Mutating a minibinder against a Beijerinckia thioesterase superfamily protein

The target is a thioesterase superfamily protein from Beijerinckia.

Target sequence: MNLWFRLLNIVLGSLVRRRLTFEEQSILLFRVMPHDLDLNVHMNNARYLALMDLGRIDFLLRSGVWRRVRKLGGHAVVGGLLVRFRRPLAPFQAVTLTTECVYWDEKWVYFSHQMKSAGRLVCLTVARTAFIRDGVVLPPHEVIPKEISSRSVPDWITQWSDLDGSFAGQLA

Starting binder sequence: SKEARLAFIRLLIRGVQLIIIEVDNELDKTDEFIAKYHPTDPEERRNIRAAKKHLRAIRKAAVDFLKILREEEKQ

The predicted pose of the binder on its target:
């Protein structure tokens, strides 16, 4: 299934599907189609990440966060990804994509993406997302409902931030 | 306005026609896959049948919606 078609389905579906609280999960169902395949007759690695974008879009639309971002004149950008590929996806496999916010601070919102097929983990990703208005960060507390508090930072997020700084400083 | 309504209905008709074309292309690609690889694995064959059933259901829904939109175009 072409990605524009899947995107259209999610956007239109957000008008009729149940709203999500910010603490709930987006659950999407996909099937691997011929347009998703690479030369090895398995789902293209980039296609995993593209489907995860759809998971974030579904979450943001159904939680009301996207409306608040757009009211402020903002848009969303991904500032980093951690990806763990566990299993390839064969043609026509059914896939469940679960997306949730696992942490946020004054700049970043961290989304986890879990892909499963037949009850087995296929891919696990964390996307570090920022909301931007005119080149400036919109702090997540301006778009996340005020009654929702972030949790204490997981150790691996701190480690990721440290690694990211070292990586960028040495290879740039 | 009646002109804006008609323009919107015609835009929807074009969108639904594109959906039908996309579904038909995926069905064609699925048949090309079968012809090329001759899948014999029972799980893969079940998944192909499920995929085609789903695509045909989408196609039927799109065709039915197109009929509704064409009636609205006449109003």

All structures and binding effects described here are predicted by computer, and none is measured in a laboratory.

1. What do the binder mutations E26N and A51Y do to affinity? They sharply reduce it, by prediction. Originally, E26 in helix 1 hydrogen-bonds to target H35 and the M1 backbone, while A51 in helix 2 rests against target M33 and F92. The variant cannot be placed reliably. Asparagine may be too short or tyrosine too bulky, and the starting sequence remains the working design.

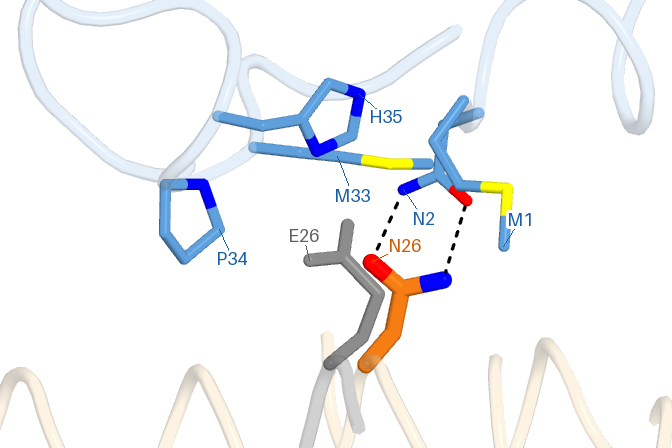
E26N near target M1, N2, M33, P34 and H35, with the old side chain gray, the new one orange and target residues blue. These views use one predicted model apiece and draw its polar contacts as dashes; the text follows the consensus of the predictions, so the two can differ.

2. Is the F33Y design worth synthesizing for tighter binding? Probably not, as predicted binding looks unchanged. Either ring at this helix 1 position lies against target V41, P91 and F92, so the added hydroxyl seems to offer little. Binder E22 loses its packing against target N2, and F33 stays.

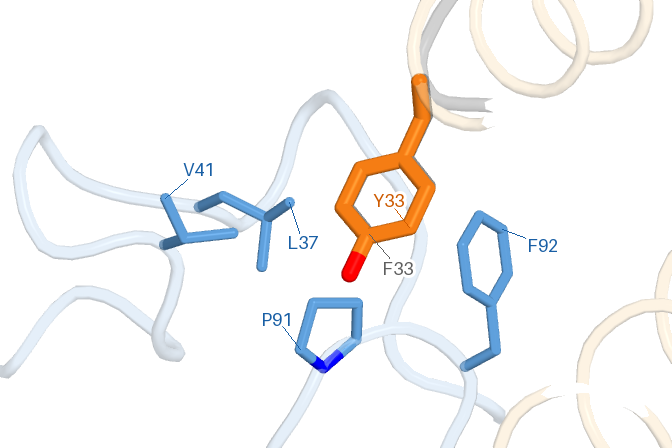
F33Y beside target L37, V41, P91 and F92.

3. Is Y37I with L55V better, worse or a tie? Worse, in the prediction, so neither is kept. Binder Y37 in helix 1 ordinarily meets target V41, and L55 in helix 2 meets target M33. Smaller, branched side chains might fall short of these hydrophobic partners, but the variant's placement is uncertain.

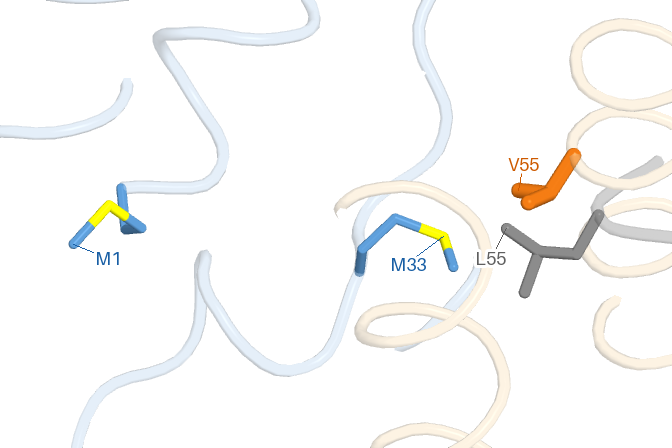
L55V with target M1 and M33.

4. True or false: would F33Y with I48F boost affinity? False; computed affinity goes down, and the pair is dropped. Binder F33 and I48, on different helices, both touch target F92 in the working design. There is no dependable model of the new complex, but F33Y alone is neutral, which suggests that the larger ring at 48 fits poorly.

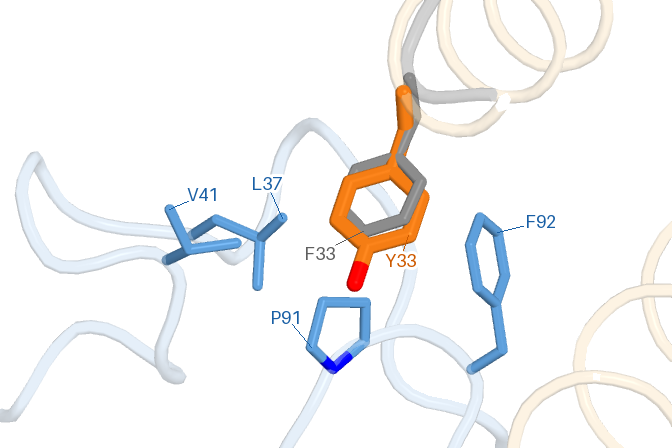
The F33Y half of the pair, with target L37, V41, P91 and F92.

5. How do K29R and N47K affect affinity? They lower the predicted affinity and are set aside. Beforehand, K29 in helix 1 lies along target P34 and H35, and N47 in helix 2 touches target F92. Both replacements are long and positively charged, but without a trustworthy bound structure, the contacts cannot explain the decline.

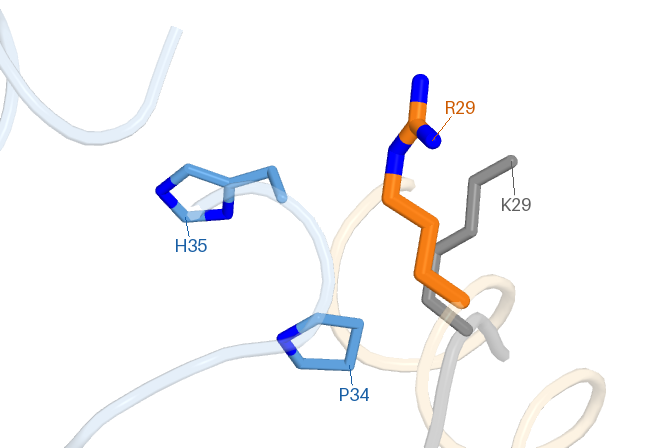
K29R next to target P34 and H35.

6. Would N47L with A51Q be worth making? No, it is expected to bind far worse. Both original residues touch target F92, and binder A51 also meets target M33. The new contacts are unresolved. A second large drop with a bigger residue at 51 suggests limited room there, though N47L may contribute.

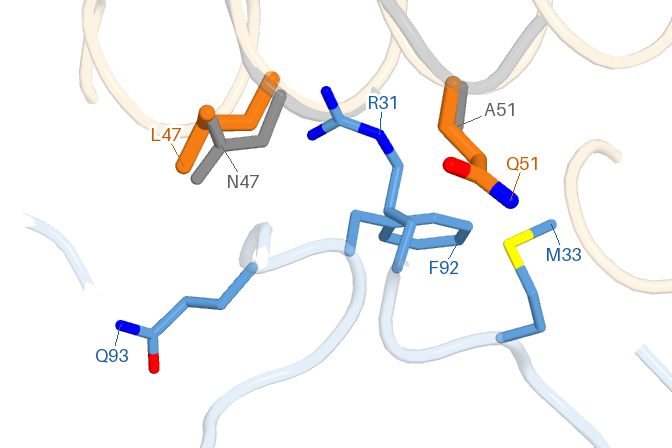
A51Q and N47L laid onto the earlier design's pose, with target R31, M33, F92 and Q93.

7. Which describes K29Q with A51W: better, worse or a tie? Far worse, as modelled, and the working design stands. Glutamine removes a charge beside target P34 and H35, while tryptophan puts a double ring where a methyl group meets target M33 and F92. Crowding is again plausible, although no clear binding arrangement emerges.

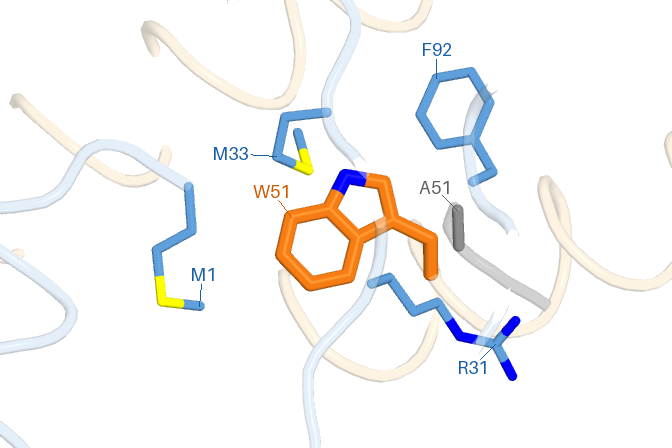
A51W among target M1, R31, M33 and F92.

8. Is it true that E22G with H54E would boost affinity? True, predicted affinity goes up, and both enter the working design. In helix 1, E22 gives up a hydrogen bond to the target's N2 backbone and contact with W4, leaving a glycine that grazes target F5. In helix 2, H54 has no steady partner, whereas E54 forms a salt bridge with target R31, which binder A51 now also touches. Pairing opposite charges plausibly helps, but this design cannot divide the credit.

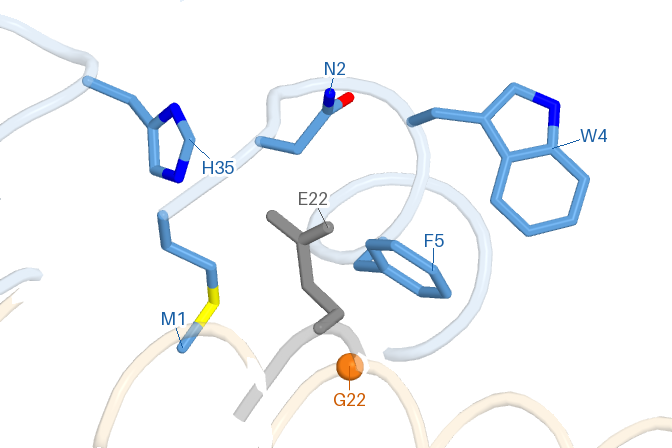
E22G near target M1, N2, W4, F5 and H35.

9. What happens to affinity with F8L and A51E? It falls steeply in the prediction, so both are discarded. Binder F8 in helix 1 only brushes target L15, while A51 sits against target R31 and F92. The variant has no reliable placement, but the result fits the idea that position 51 lacks room, even for an acid near an arginine.

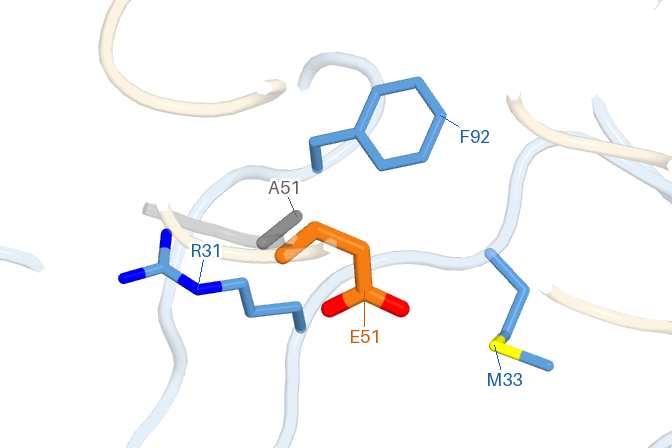
A51E beside target R31, M33 and F92.

10. Does A62H merit synthesis if the goal is tighter binding? Likely yes; modelled binding improves, and H62 is carried forward. The alanine in helix 2 has no steady contact, while histidine just reaches target N9. Binder I19 also gains contact with N9, and A51 loses target R31, so the benefit may be indirect.

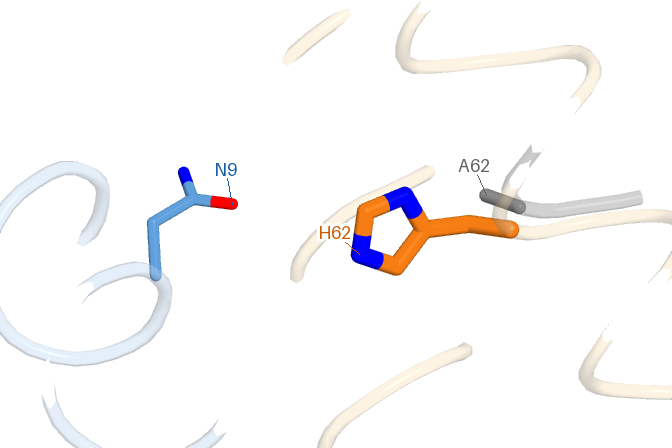
A62H with target N9.

11. Does N47K alone come out better, worse or tied? Tied, by prediction, so N47 stays. Lysine leans on target F92 just as asparagine does. This tolerance casts suspicion on K29R in design 5, although the working design has changed since then.

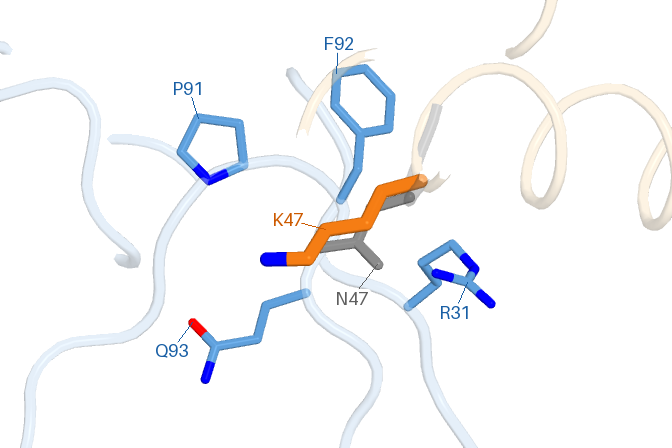
N47K near target R31, P91, F92 and Q93.

12. True or false: would V23A strengthen binding? True, computed affinity rises, and A23 is adopted. Both valine and alanine contact target F5 from helix 1, but with alanine, binder E26 and L55 reach that ring too. The smaller side chain appears to let F5 settle between the helices.

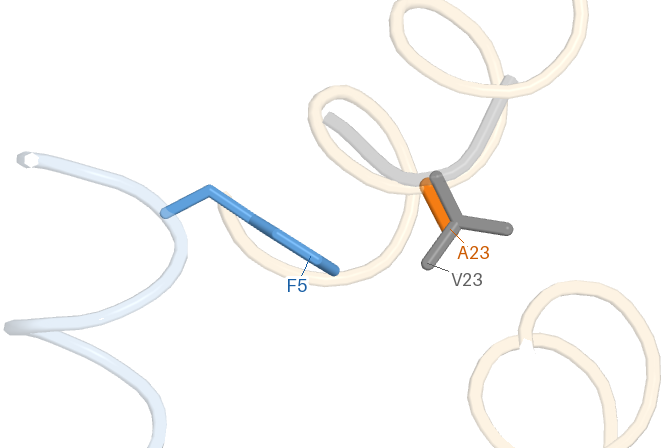
V23A beside target F5.

13. What does F33M do to affinity? It reduces the predicted affinity, so F33 remains. Phenylalanine spans target P34, L37, V41, P91 and F92, while methionine keeps only the last two. Binder Y37 also loses target V41, and E26 trades target F5 for a hydrogen bond to H35. A broad ring seems to fill this hydrophobic patch better than a flexible chain.

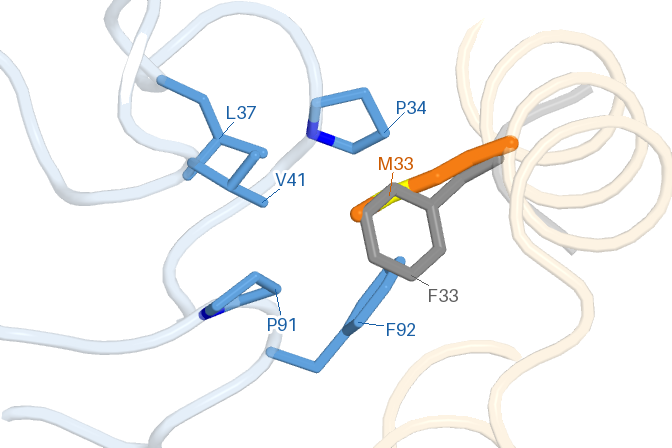
F33M among target P34, L37, V41, P91 and F92.

14. Is K29A with I58N worth synthesizing? Likely so; it is predicted to bind more tightly and becomes the working design. Binder K29 touches only target H35 at this stage, whereas alanine meets P34 as well. In helix 2, I58 skims target F5 and N9, while asparagine hydrogen-bonds to N9. The closer fit, the polar pairing or both could be responsible.

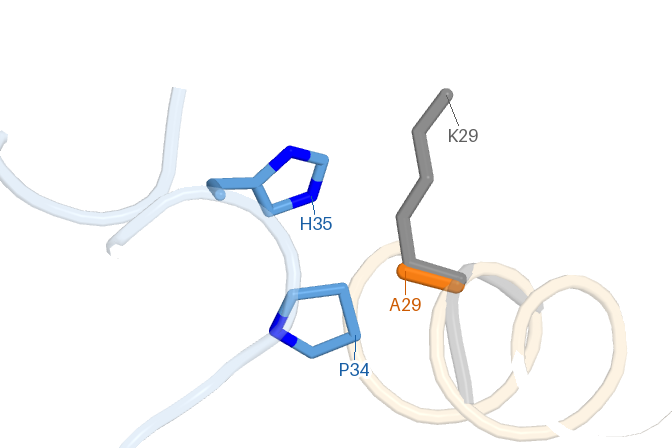
K29A next to target P34 and H35.

15. Should A50G be tagged better, worse or a tie? A tie, as computed, and A50 is retained. Either residue in helix 2 makes only glancing contact with target R31. A backbone hydrogen bond appears between binder N47 and target R31, without evident benefit.

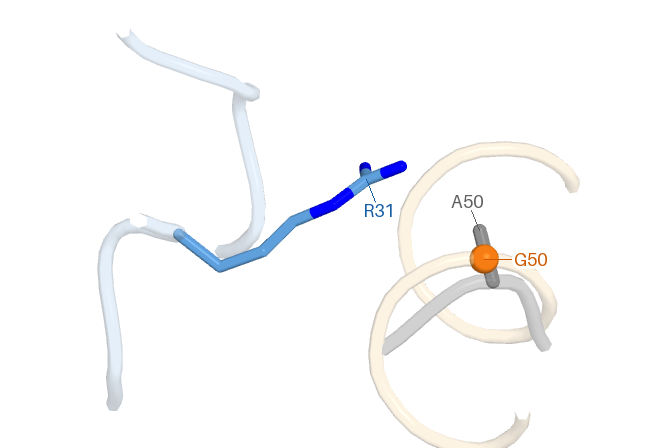
A50G with target R31.

16. Is it true that G15Y with F33Y would raise affinity? False; predicted affinity stays level, and neither is kept. In helix 1, G15 hardly reaches target L8 and L12, while tyrosine rests on L8, and binder F65 gains target L12. Y33 keeps the partners of F33 except target V41. Added contact need not improve a design.

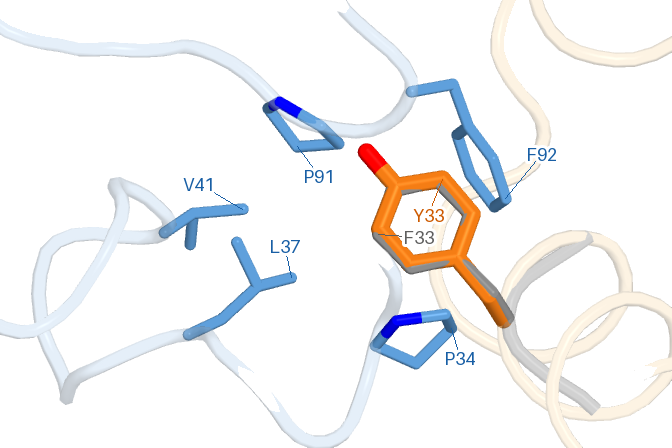
F33Y with target P34, L37, V41, P91 and F92.

17. How does affinity respond to G22W with N58T? It drops in the prediction, so the pair is left behind. Tryptophan presses on target F5, where glycine only grazes W4 and F5, and threonine loses the hydrogen bond to target N9. Binder I19, A23 and E26 lose target L12, F5 and N2, respectively. Either mutation could be the cause.

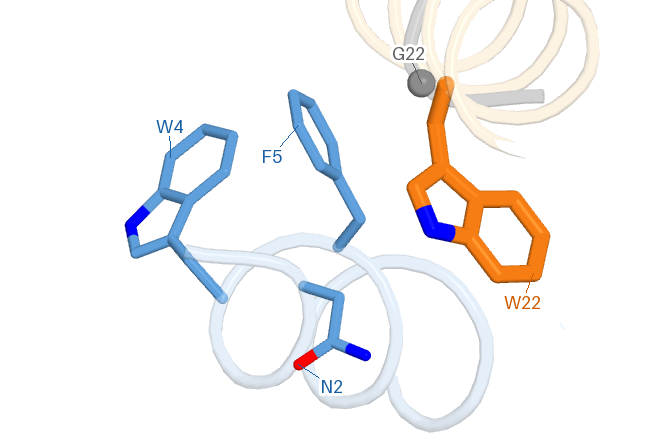
G22W near target N2, W4 and F5.

18. Would G22E alone be worth making for tighter binding? No, it is expected to bind worse, and G22 stays. The restored glutamate contacts target F5 more fully than glycine, but binder A23 and L55 lose that ring, and E26 loses target N2. Like tryptophan, it may keep F5 from settling between the helices.

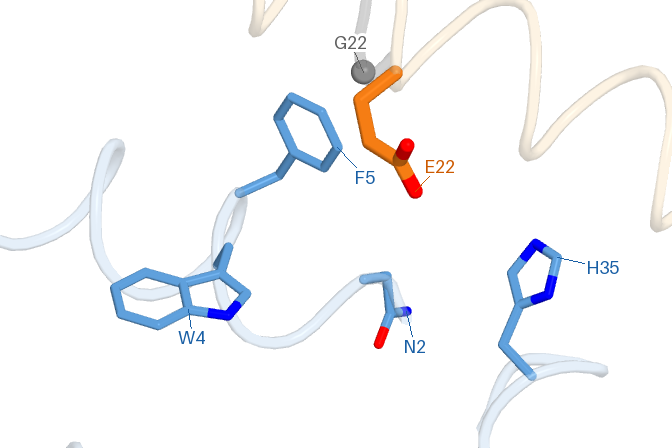
G22E near target N2, W4, F5 and H35.

The best overall is design 14, which carries E22G, V23A, K29A, H54E, I58N and A62H. It is predicted to bind far better than the start, with a confidently modelled interface.

Final binder sequence: SKEARLAFIRLLIRGVQLIIIGADNELDATDEFIAKYHPTDPEERRNIRAAKKELRANRKAHVDFLKILREEEKQ

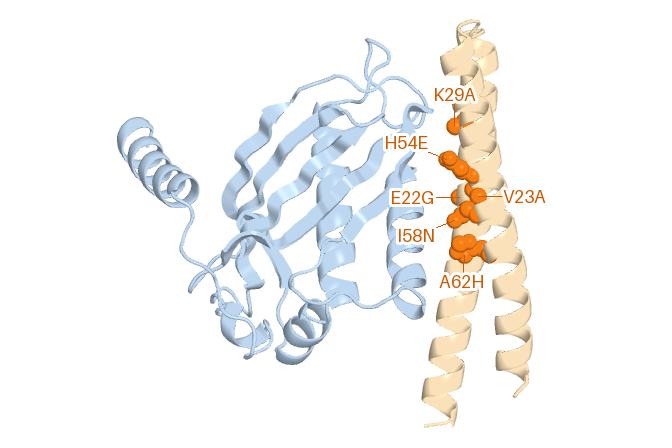
The whole final complex, with the target pale blue, the binder pale orange and side chains that differ from the start as orange spheres.

What does this target want from a binder? The predictions favor an aromatic ring at binder position 33, covering target P34, L37, V41, P91 and F92, with binder T30, N47, I48 and A51 gathered around F92. They favor glycine at 22 and alanine at 23, which apparently let binder E26 and L55 reach target F5, while binder L18 and I19 cover target L8. Histidine is preferred to alanine at 62, for less clear reasons. The best design also has alanine at 29, an acid at 54 facing target R31 and an amide at 58 facing target N9, though none of these is tested alone.

The predictions argue against methionine at 33 and glutamate at 22. On the evidence of paired mutations, they also discourage bulk at 22 or 48, shrinking 37 and 55 together and, most strongly, side chains larger than alanine at 51.